Shaping a nanobody against a Leptospira SBBP repeat protein

A leucine on one of the target's strands sits where the nanobody's framework and all three CDRs converge. That target is an SBBP repeat-containing protein from Leptospira interrogans, possibly just one domain of it. Every structure and binding effect here is computed, not measured.

Target: LDQALSGTQDLFVTKYDTGGNKQWTRLLGVAGQITQANGIASDSSGNTYLTGRTSGSLDGQALSGTQDLFVTKYDSGGNKQWTRLLGIAGVSTTAYGITSDSLGDLYSTGITSGNLDGQILTGTQDLFVLKYR

Starting nanobody: QVQLQESGGGLVQAGGSLRLSCAASGNTSGILVMGWYRQAPGKERELVAGIFIGGNTLYADSVKGRFTISRDNAKNTVYLQMNSLKPEDTAVYYCAVLSKGSGYRITANGYWGQGTQVTVSS

Predicted structure:
Amino acid sequence: LDQALSGTQDLFVTKYDTGGNKQWTRLLGVAGQITQANGIASDSSGNTYLTGRTSGSLDGQALSGTQDLFVTKYDSGGNKQWTRLLGIAGVSTTAYGITSDSLGDLYSTGITSGNLDGQILTGTQDLFVLKYR
Amino acid sequence: QVQLQESGGGLVQAGGSLRLSCAASGNTSGILVMGWYRQAPGKERELVAGIFIGGNTLYADSVKGRFTISRDNAKNTVYLQMNSLKPEDTAVYYCAVLSKGSGYRITANGYWGQGTQVTVSS
Repeated sequence: LDQALSGTQDLFVTKYDTGGNKQWTRLLGVAGQITQANGIASDSSGNTYLTGRTSGSLDGQALSGTQDLFVTKYDSGGNKQWTRLLGIAGVSTTAYGITSDSLGDLYSTGITSGNLDGQILTGTQDLFVLKYR
Repeated sequence: QVQLQESGGGLVQAGGSLRLSCAASGNTSGILVMGWYRQAPGKERELVAGIFIGGNTLYADSVKGRFTISRDNAKNTVYLQMNSLKPEDTAVYYCAVLSKGSGYRITANGYWGQGTQVTVSS
């Protein structure tokens, strides 16, 4: 499922219940910058997780690379809980997928062209998985 | 453990097409990303295409518009359709996956197939 809003400064997140009724809508972005969502997941508590890339200091989180991956959590009422960025100086890091499991662990997947969390990159680009809890 | 078996390689003339297949078996339920890498003689192994949890795909610039990665979840199989092949696409092509708990990076922590040779003649 791809819900990215390519070519805009902000993205929208809209939650619907099982009957298709809109529950809430939220904007996410950084003025003058690109924020693109590539993946979305929910957990059994109704939390919503977005992942993708940003070229700015999303939610005040420091940008490390030219573009960093992000993960943003909303609770079931649409209240933003946290945003985390991960990046590497001078390069772009992007997440393209996100999922949660029954243990409550959250995984993002994507591509990077630099050393990620101390892992040495072999080649120009590599696929990755990151785990969050 | 995940086992991967590639097939579909071979010799083809420039401009031709091949379809690579990679069948996964074993503990496949934890797979989060699958990809194709290639290694030409004297070159480092490089990413060709990836398919992520959720269905998004990504391609190396050198193959965009010519190659398509896809997945058949019922068969636990990933495919690489290679069209408009060029001599510079000649390489051993490897399928790889990364699963929950196996680590961060496919190249360091992934499960790999044995590779299938693709040779494109001019």

Numbering runs sequentially along each chain, not by an antibody scheme, which makes that leucine Leu127. Substitutions are always in the binder, and the residues they touch are the target's. The parent is the best design so far.

We begin with Y104V in CDR3. Tyr104 hydrogen-bonds to Asp117, rests against Gln119 and pairs its backbone with Val129. Is valine likely to make the binder stickier?

Result: Yes, likely stickier, and this becomes the parent. Val104 keeps the backbone pairing and nestles against Leu116 and Asp117. A compact hydrophobic group apparently suits this loop better than the tyrosine's hydrogen bond.

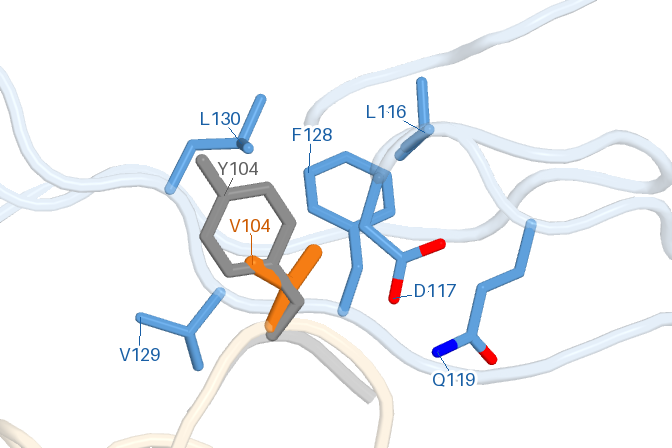
Y104V near Leu116, Asp117 and Val129, with the old side chain gray, the new one orange and target residues blue. Here and below, any dashes link polar atoms that lie close in one sampled model; the text counts only contacts that most of the models share.

Consider L32F/G103L/V104A. Leu32 in CDR1 lies against Tyr107 and Val129, Gly103 grazes Val129, and Val104 meets Leu116 and Asp117. Where does this variant stand in predicted binding?

Result: Far behind the parent. Phe32 adds Thr99, and Leu103 reaches Leu116, Asp117 and Leu130, but Ala104 retains only its backbone bond. Losing the valine's packing may matter, though the three changes cannot be separated.

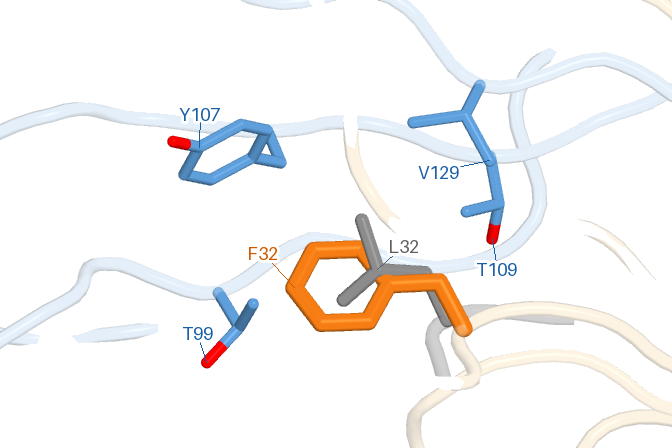
L32F beside Thr99, Tyr107 and Val129.

L32E puts a charge where the leucine touches Tyr107 and Val129. Does it give better predicted affinity?

Result: No, poorer. Glu32 hydrogen-bonds to Thr99 but leaves Tyr107, and the binder's Lys100 loses its salt bridge to Asp101. This largely nonpolar patch probably accommodates a carboxylate poorly.

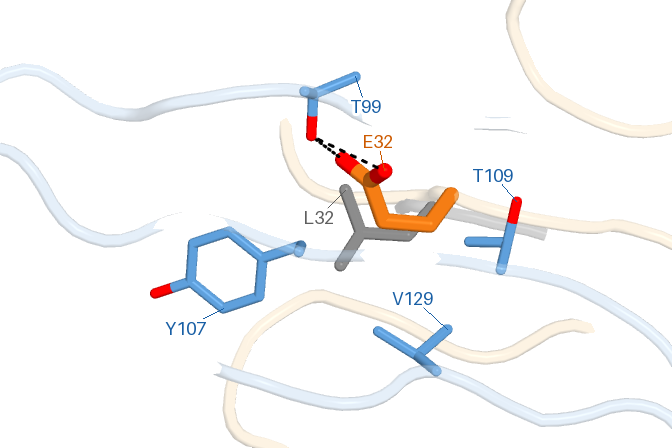
L32E beside Thr99, Tyr107 and Val129.

In CDR2, F52L replaces a ring that covers Tyr96, Thr109, Gly110 and Leu127. Would ordering it be expected to give us a better binder?

Result: No, a worse one is predicted. Leu52 keeps the other contacts but misses Leu127 here. Because glycine has no side chain, Gly110 may leave a flat surface that a phenyl ring covers better.

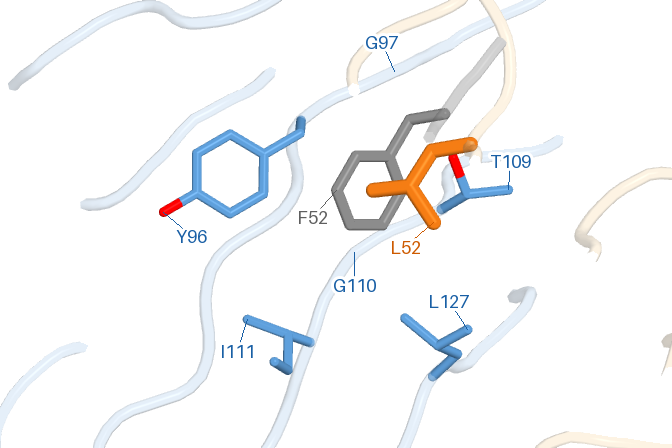
F52L among Tyr96, Thr109, Gly110 and Leu127.

Take G35R/L58F/I106T. Gly35 in CDR1 just brushes Leu127, Leu58 in CDR2 contacts Tyr96 and Ile111, and Ile106 in CDR3 meets Leu127 through side chain and backbone. Is this likely to be stickier?

Result: No, likely far less sticky. The variant cannot be placed reliably on the target, so contacts offer no explanation. Arginine may simply not fit where glycine sat.

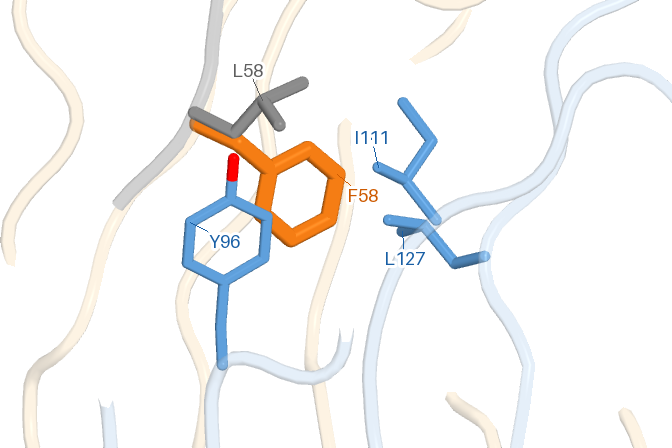
L58F near Tyr96, Ile111 and Leu127, with the variant laid onto the earlier design's pose.

Now I53S/L98V/G103E. Ile53 in CDR2 lies along Gly97, Ile98 and Thr99, Leu98 in CDR3 contacts Phe128 and Val129, and Gly103 skims Val129. Where does the prediction place this variant?

Result: Ahead, so all three substitutions enter the parent. Ser53 hydrogen-bonds to Thr109 and the Ile98 backbone, Val98 sits against Leu127 and Val129, and Glu103 makes only glancing contact. The serine's bonds or the valine's fit could explain the gain.

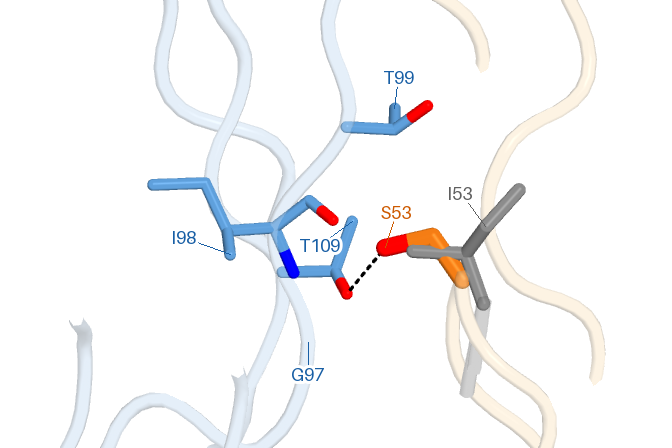
I53S beside Ile98, Thr99 and Thr109.

In F52L/S99T/R105Y, the outgoing Phe52 spans Tyr96, Thr109, Gly110 and Leu127, while in CDR3 Ser99 grazes Val129 and Arg105 pairs with its backbone. Is better affinity predicted?

Result: No, poorer affinity. Leu52 keeps all the ring's partners this time, Tyr105 preserves the pairing, and Thr99 makes no stable contact. These contacts explain little, although F52L also fell behind alone.

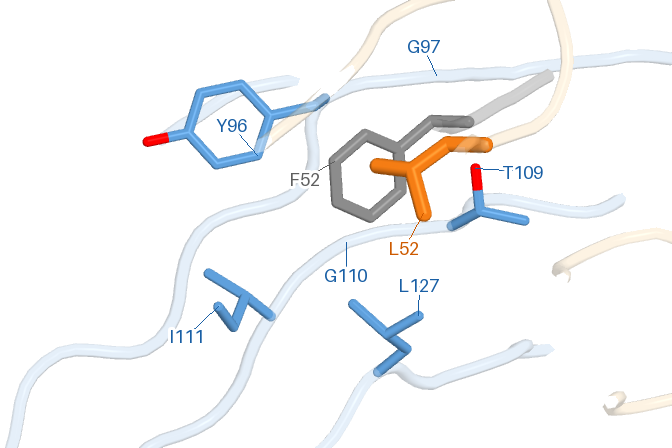
F52L among Tyr96, Thr109, Gly110 and Leu127.

L32I only moves a branch, on a leucine now touching Thr99, Tyr107 and Val129. Should we expect a better binder if we order it?

Result: No, a worse one is expected. Ile32 loses Thr99, and the binder's Val98 slips off Leu127. Branching next to the backbone seems to fit this patch less well, so shape counts as well as hydrophobicity.

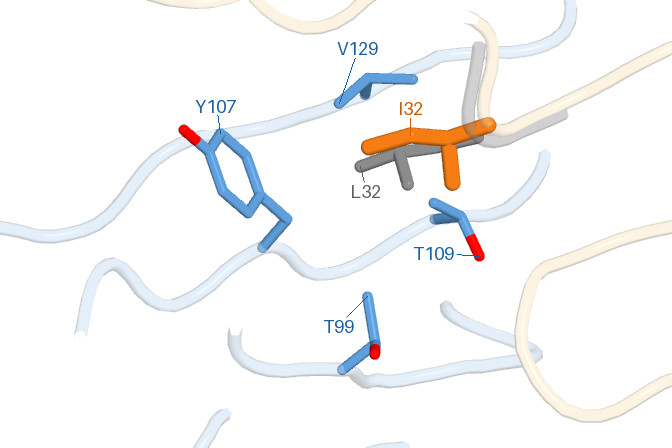
L32I beside Thr99, Tyr107 and Val129.

S53I/E103R replaces the serine bonded to Ile98 and Thr109, and the glutamate that brushes Val129, Leu130 and Lys131. Is the binder likely to become stickier?

Result: Yes, likely stickier, and this is the new parent. Ile53 covers Gly97, Ile98, Thr99 and Thr109. Arg103 forms a salt bridge with Asp117 and a backbone bond with Lys131. Complementary charge is a plausible reason, though the restored isoleucine may contribute.

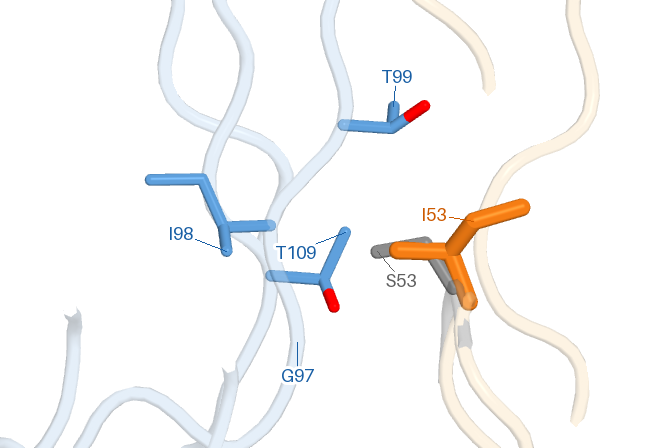
S53I along Gly97, Ile98, Thr99 and Thr109.

I53Q/R103N/I106V alters Ile53 on the Gly97 to Thr99 stretch, Arg103 at Asp117, and Ile106, which now rests on Gln119, Leu121 and Asp126. Where does it stand in modelled binding?

Result: Far behind. Gln53 hardly meets the target, Asn103 reaches Leu130 and Lys131 but has no salt bridge, and Val106 shifts to Leu127. Lost packing and lost charge pairing probably add up.

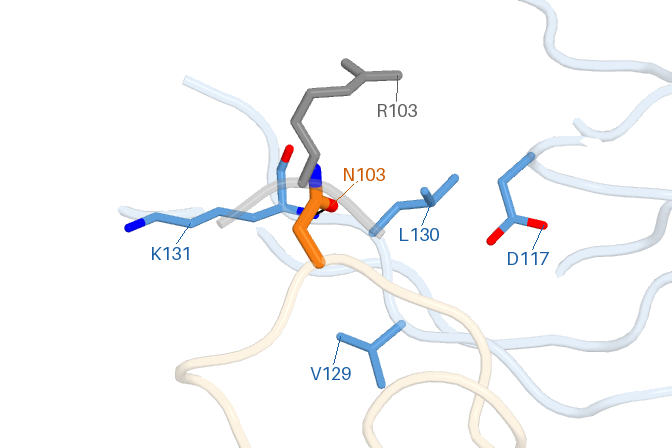
R103N near Asp117, Leu130 and Lys131.

Then comes L32I/V104G/R105G. Leu32 touches Thr99, Tyr107 and Val129, Val104 contacts Leu116, Asp117 and Leu130, and Arg105 pairs with Val129. Does computed affinity improve?

Result: No, it is much poorer. Ile32 trades Thr99 for Thr109, Gly105 keeps the pairing, and Gly104 merely skims Gln119. Beyond the known cost of L32I, adjacent glycines may loosen CDR3 while stripping away the valine's packing.

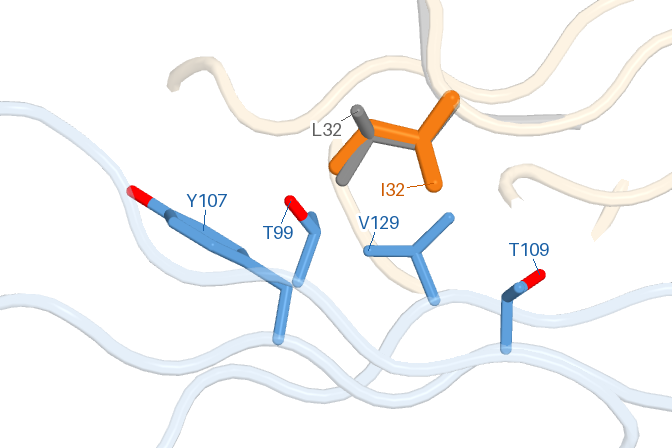
L32I beside Thr99, Tyr107, Thr109 and Val129.

With V33H/V98E/I106P, we change Val33 in CDR1 and Val98, both against Leu127, and Ile106 on Gln119, Leu121 and Asp126. Would this order bring a better binder, by prediction?

Result: No, a far worse one is predicted. His33 still meets Leu127, but Glu98 retains only Val129 and Pro106 only Gln119. A charge among hydrophobic residues and proline's restricted backbone are both suspects.

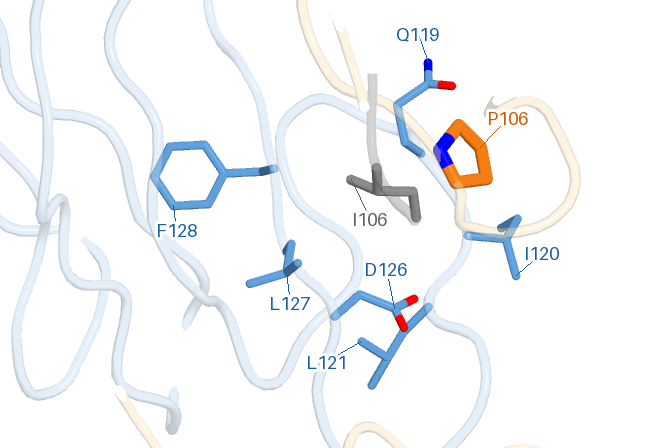
I106P near Gln119, Leu121 and Asp126.

K100A/I106L/T107V lies wholly in CDR3. Lys100 pairs with Asp101 and leans on Tyr107, Ile106 contacts Gln119, Leu121 and Asp126, and Thr107 hydrogen-bonds to Asp126 and Leu127. Is it likely to be stickier?

Result: No, likely less sticky. Leu106 adds Phe128, but Ala100 cannot form the salt bridge, and Val107 lacks the hydroxyl that bonded to the Leu127 backbone. The polar losses may outweigh the extra packing.

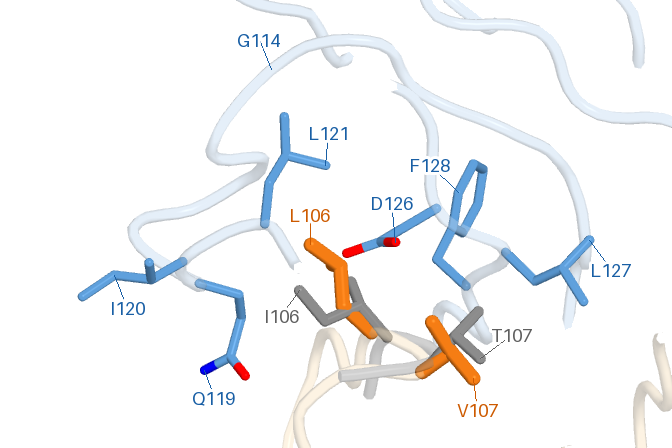
I106L and T107V near Gln119, Asp126, Leu127 and Phe128.

F52I/V98Y changes the ring over Tyr96, Thr109, Gly110 and Leu127, and the valine against Leu127 and Val129. Where does its predicted binding stand?

Result: Far behind the parent. Ile52 keeps only Tyr96 and Thr109, and Tyr98 only Val129. Both let go of Leu127, which plausibly weakens the center of the interface.

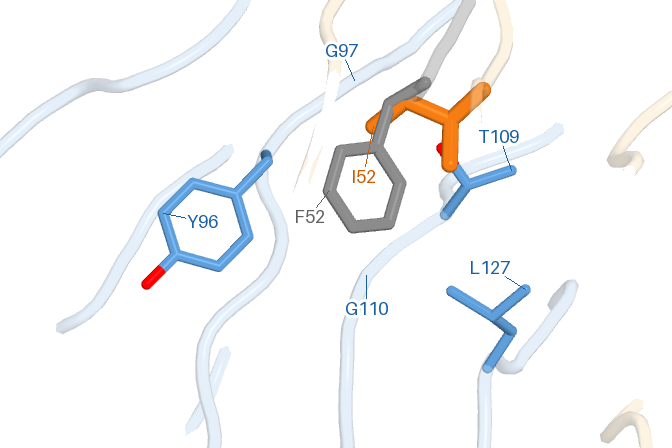
F52I among Tyr96, Thr109, Gly110 and Leu127.

Consider L32I/F52W/N56L. Leu32 touches Thr99, Tyr107 and Val129, Phe52 stretches from Tyr96 to Leu127, and Asn56 in CDR2 hydrogen-bonds to the backbones of Asn38 and Tyr96. Is predicted affinity better?

Result: No, poorer. Trp52 bonds to the Phe128 backbone but leaves Tyr96, Ile32 loses Thr99, and Leu56 cannot replace the amide's hydrogen bonds. Since L32I hurts alone, the tryptophan's own effect remains uncertain.

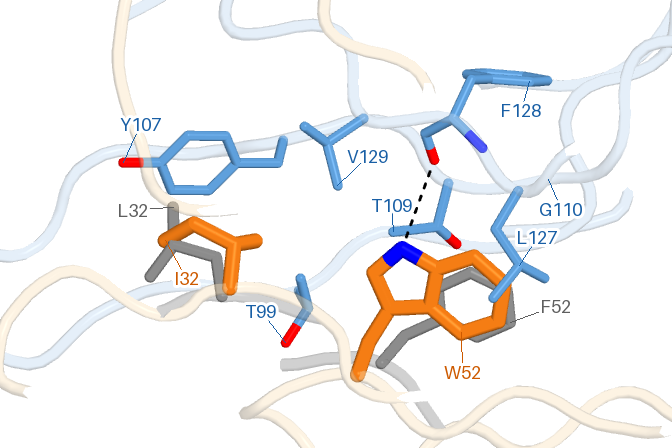
F52W and L32I near Tyr107, Leu127, Phe128 and Val129, with the old binder laid onto the new pose.

R103G/A108E replaces the arginine engaging Asp117 and Lys131, and a CDR3 alanine whose backbone bonds to Asp126. Would ordering it be expected to yield a better binder?

Result: No, a far worse one is expected. Gly103 has no lasting contact, while Glu108 meets Gln119 and the Ile120 backbone. Removing a salt bridge while adding negative charge near the target's aspartates probably costs more than those contacts return.

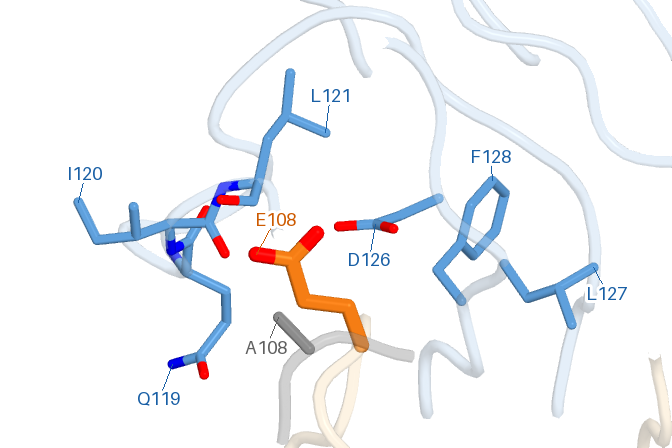
A108E near Gln119, Ile120 and Asp126, with the old binder laid onto the new pose.

The best design overall is the parent produced by S53I/E103R. It differs from the start by L98V/G103R/Y104V and is predicted to bind far better, with a confidently modelled interface.

Final nanobody: QVQLQESGGGLVQAGGSLRLSCAASGNTSGILVMGWYRQAPGKERELVAGIFIGGNTLYADSVKGRFTISRDNAKNTVYLQMNSLKPEDTAVYYCAVVSKGSRVRITANGYWGQGTQVTVSS

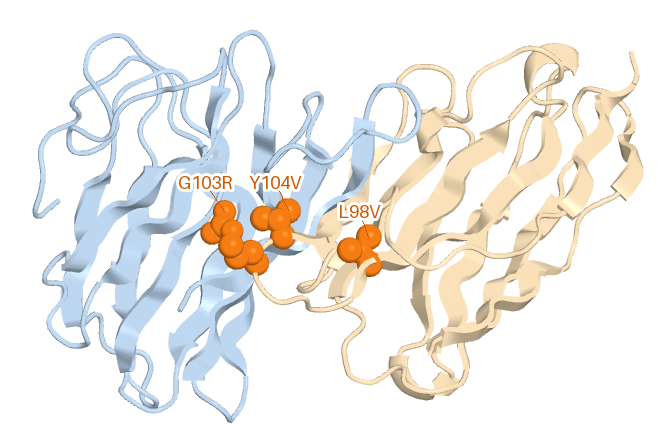
The final complex, with the target pale blue, the binder pale orange and side chains that differ from the start as orange spheres.

What does this target want? The predictions favor well-fitted hydrophobic side chains across its strands: Leu32 on Tyr107 and Val129, Phe52 over Gly110, and Val33, Leu47 and Val98 around Leu127. Position 53 can carry isoleucine or a hydrogen-bonding serine. In CDR3, they favor Val104 against Leu116, Ile106 against Leu121, and backbone pairing with Leu127, Val129 and Lys131. Around this core, the best design sets Lys100 and Arg103 opposite Asp101 and Asp117, and hydrogen-bonds through Tyr37, Asn56 and Thr107.

The predictions disfavor glutamate or isoleucine at binder position 32 and leucine at 52. With less certainty, because these changes came in groups, they argue against shrinking Val104, removing either salt bridge, placing bulk at 35 or 98, and adding acidic residues at 98 or 108.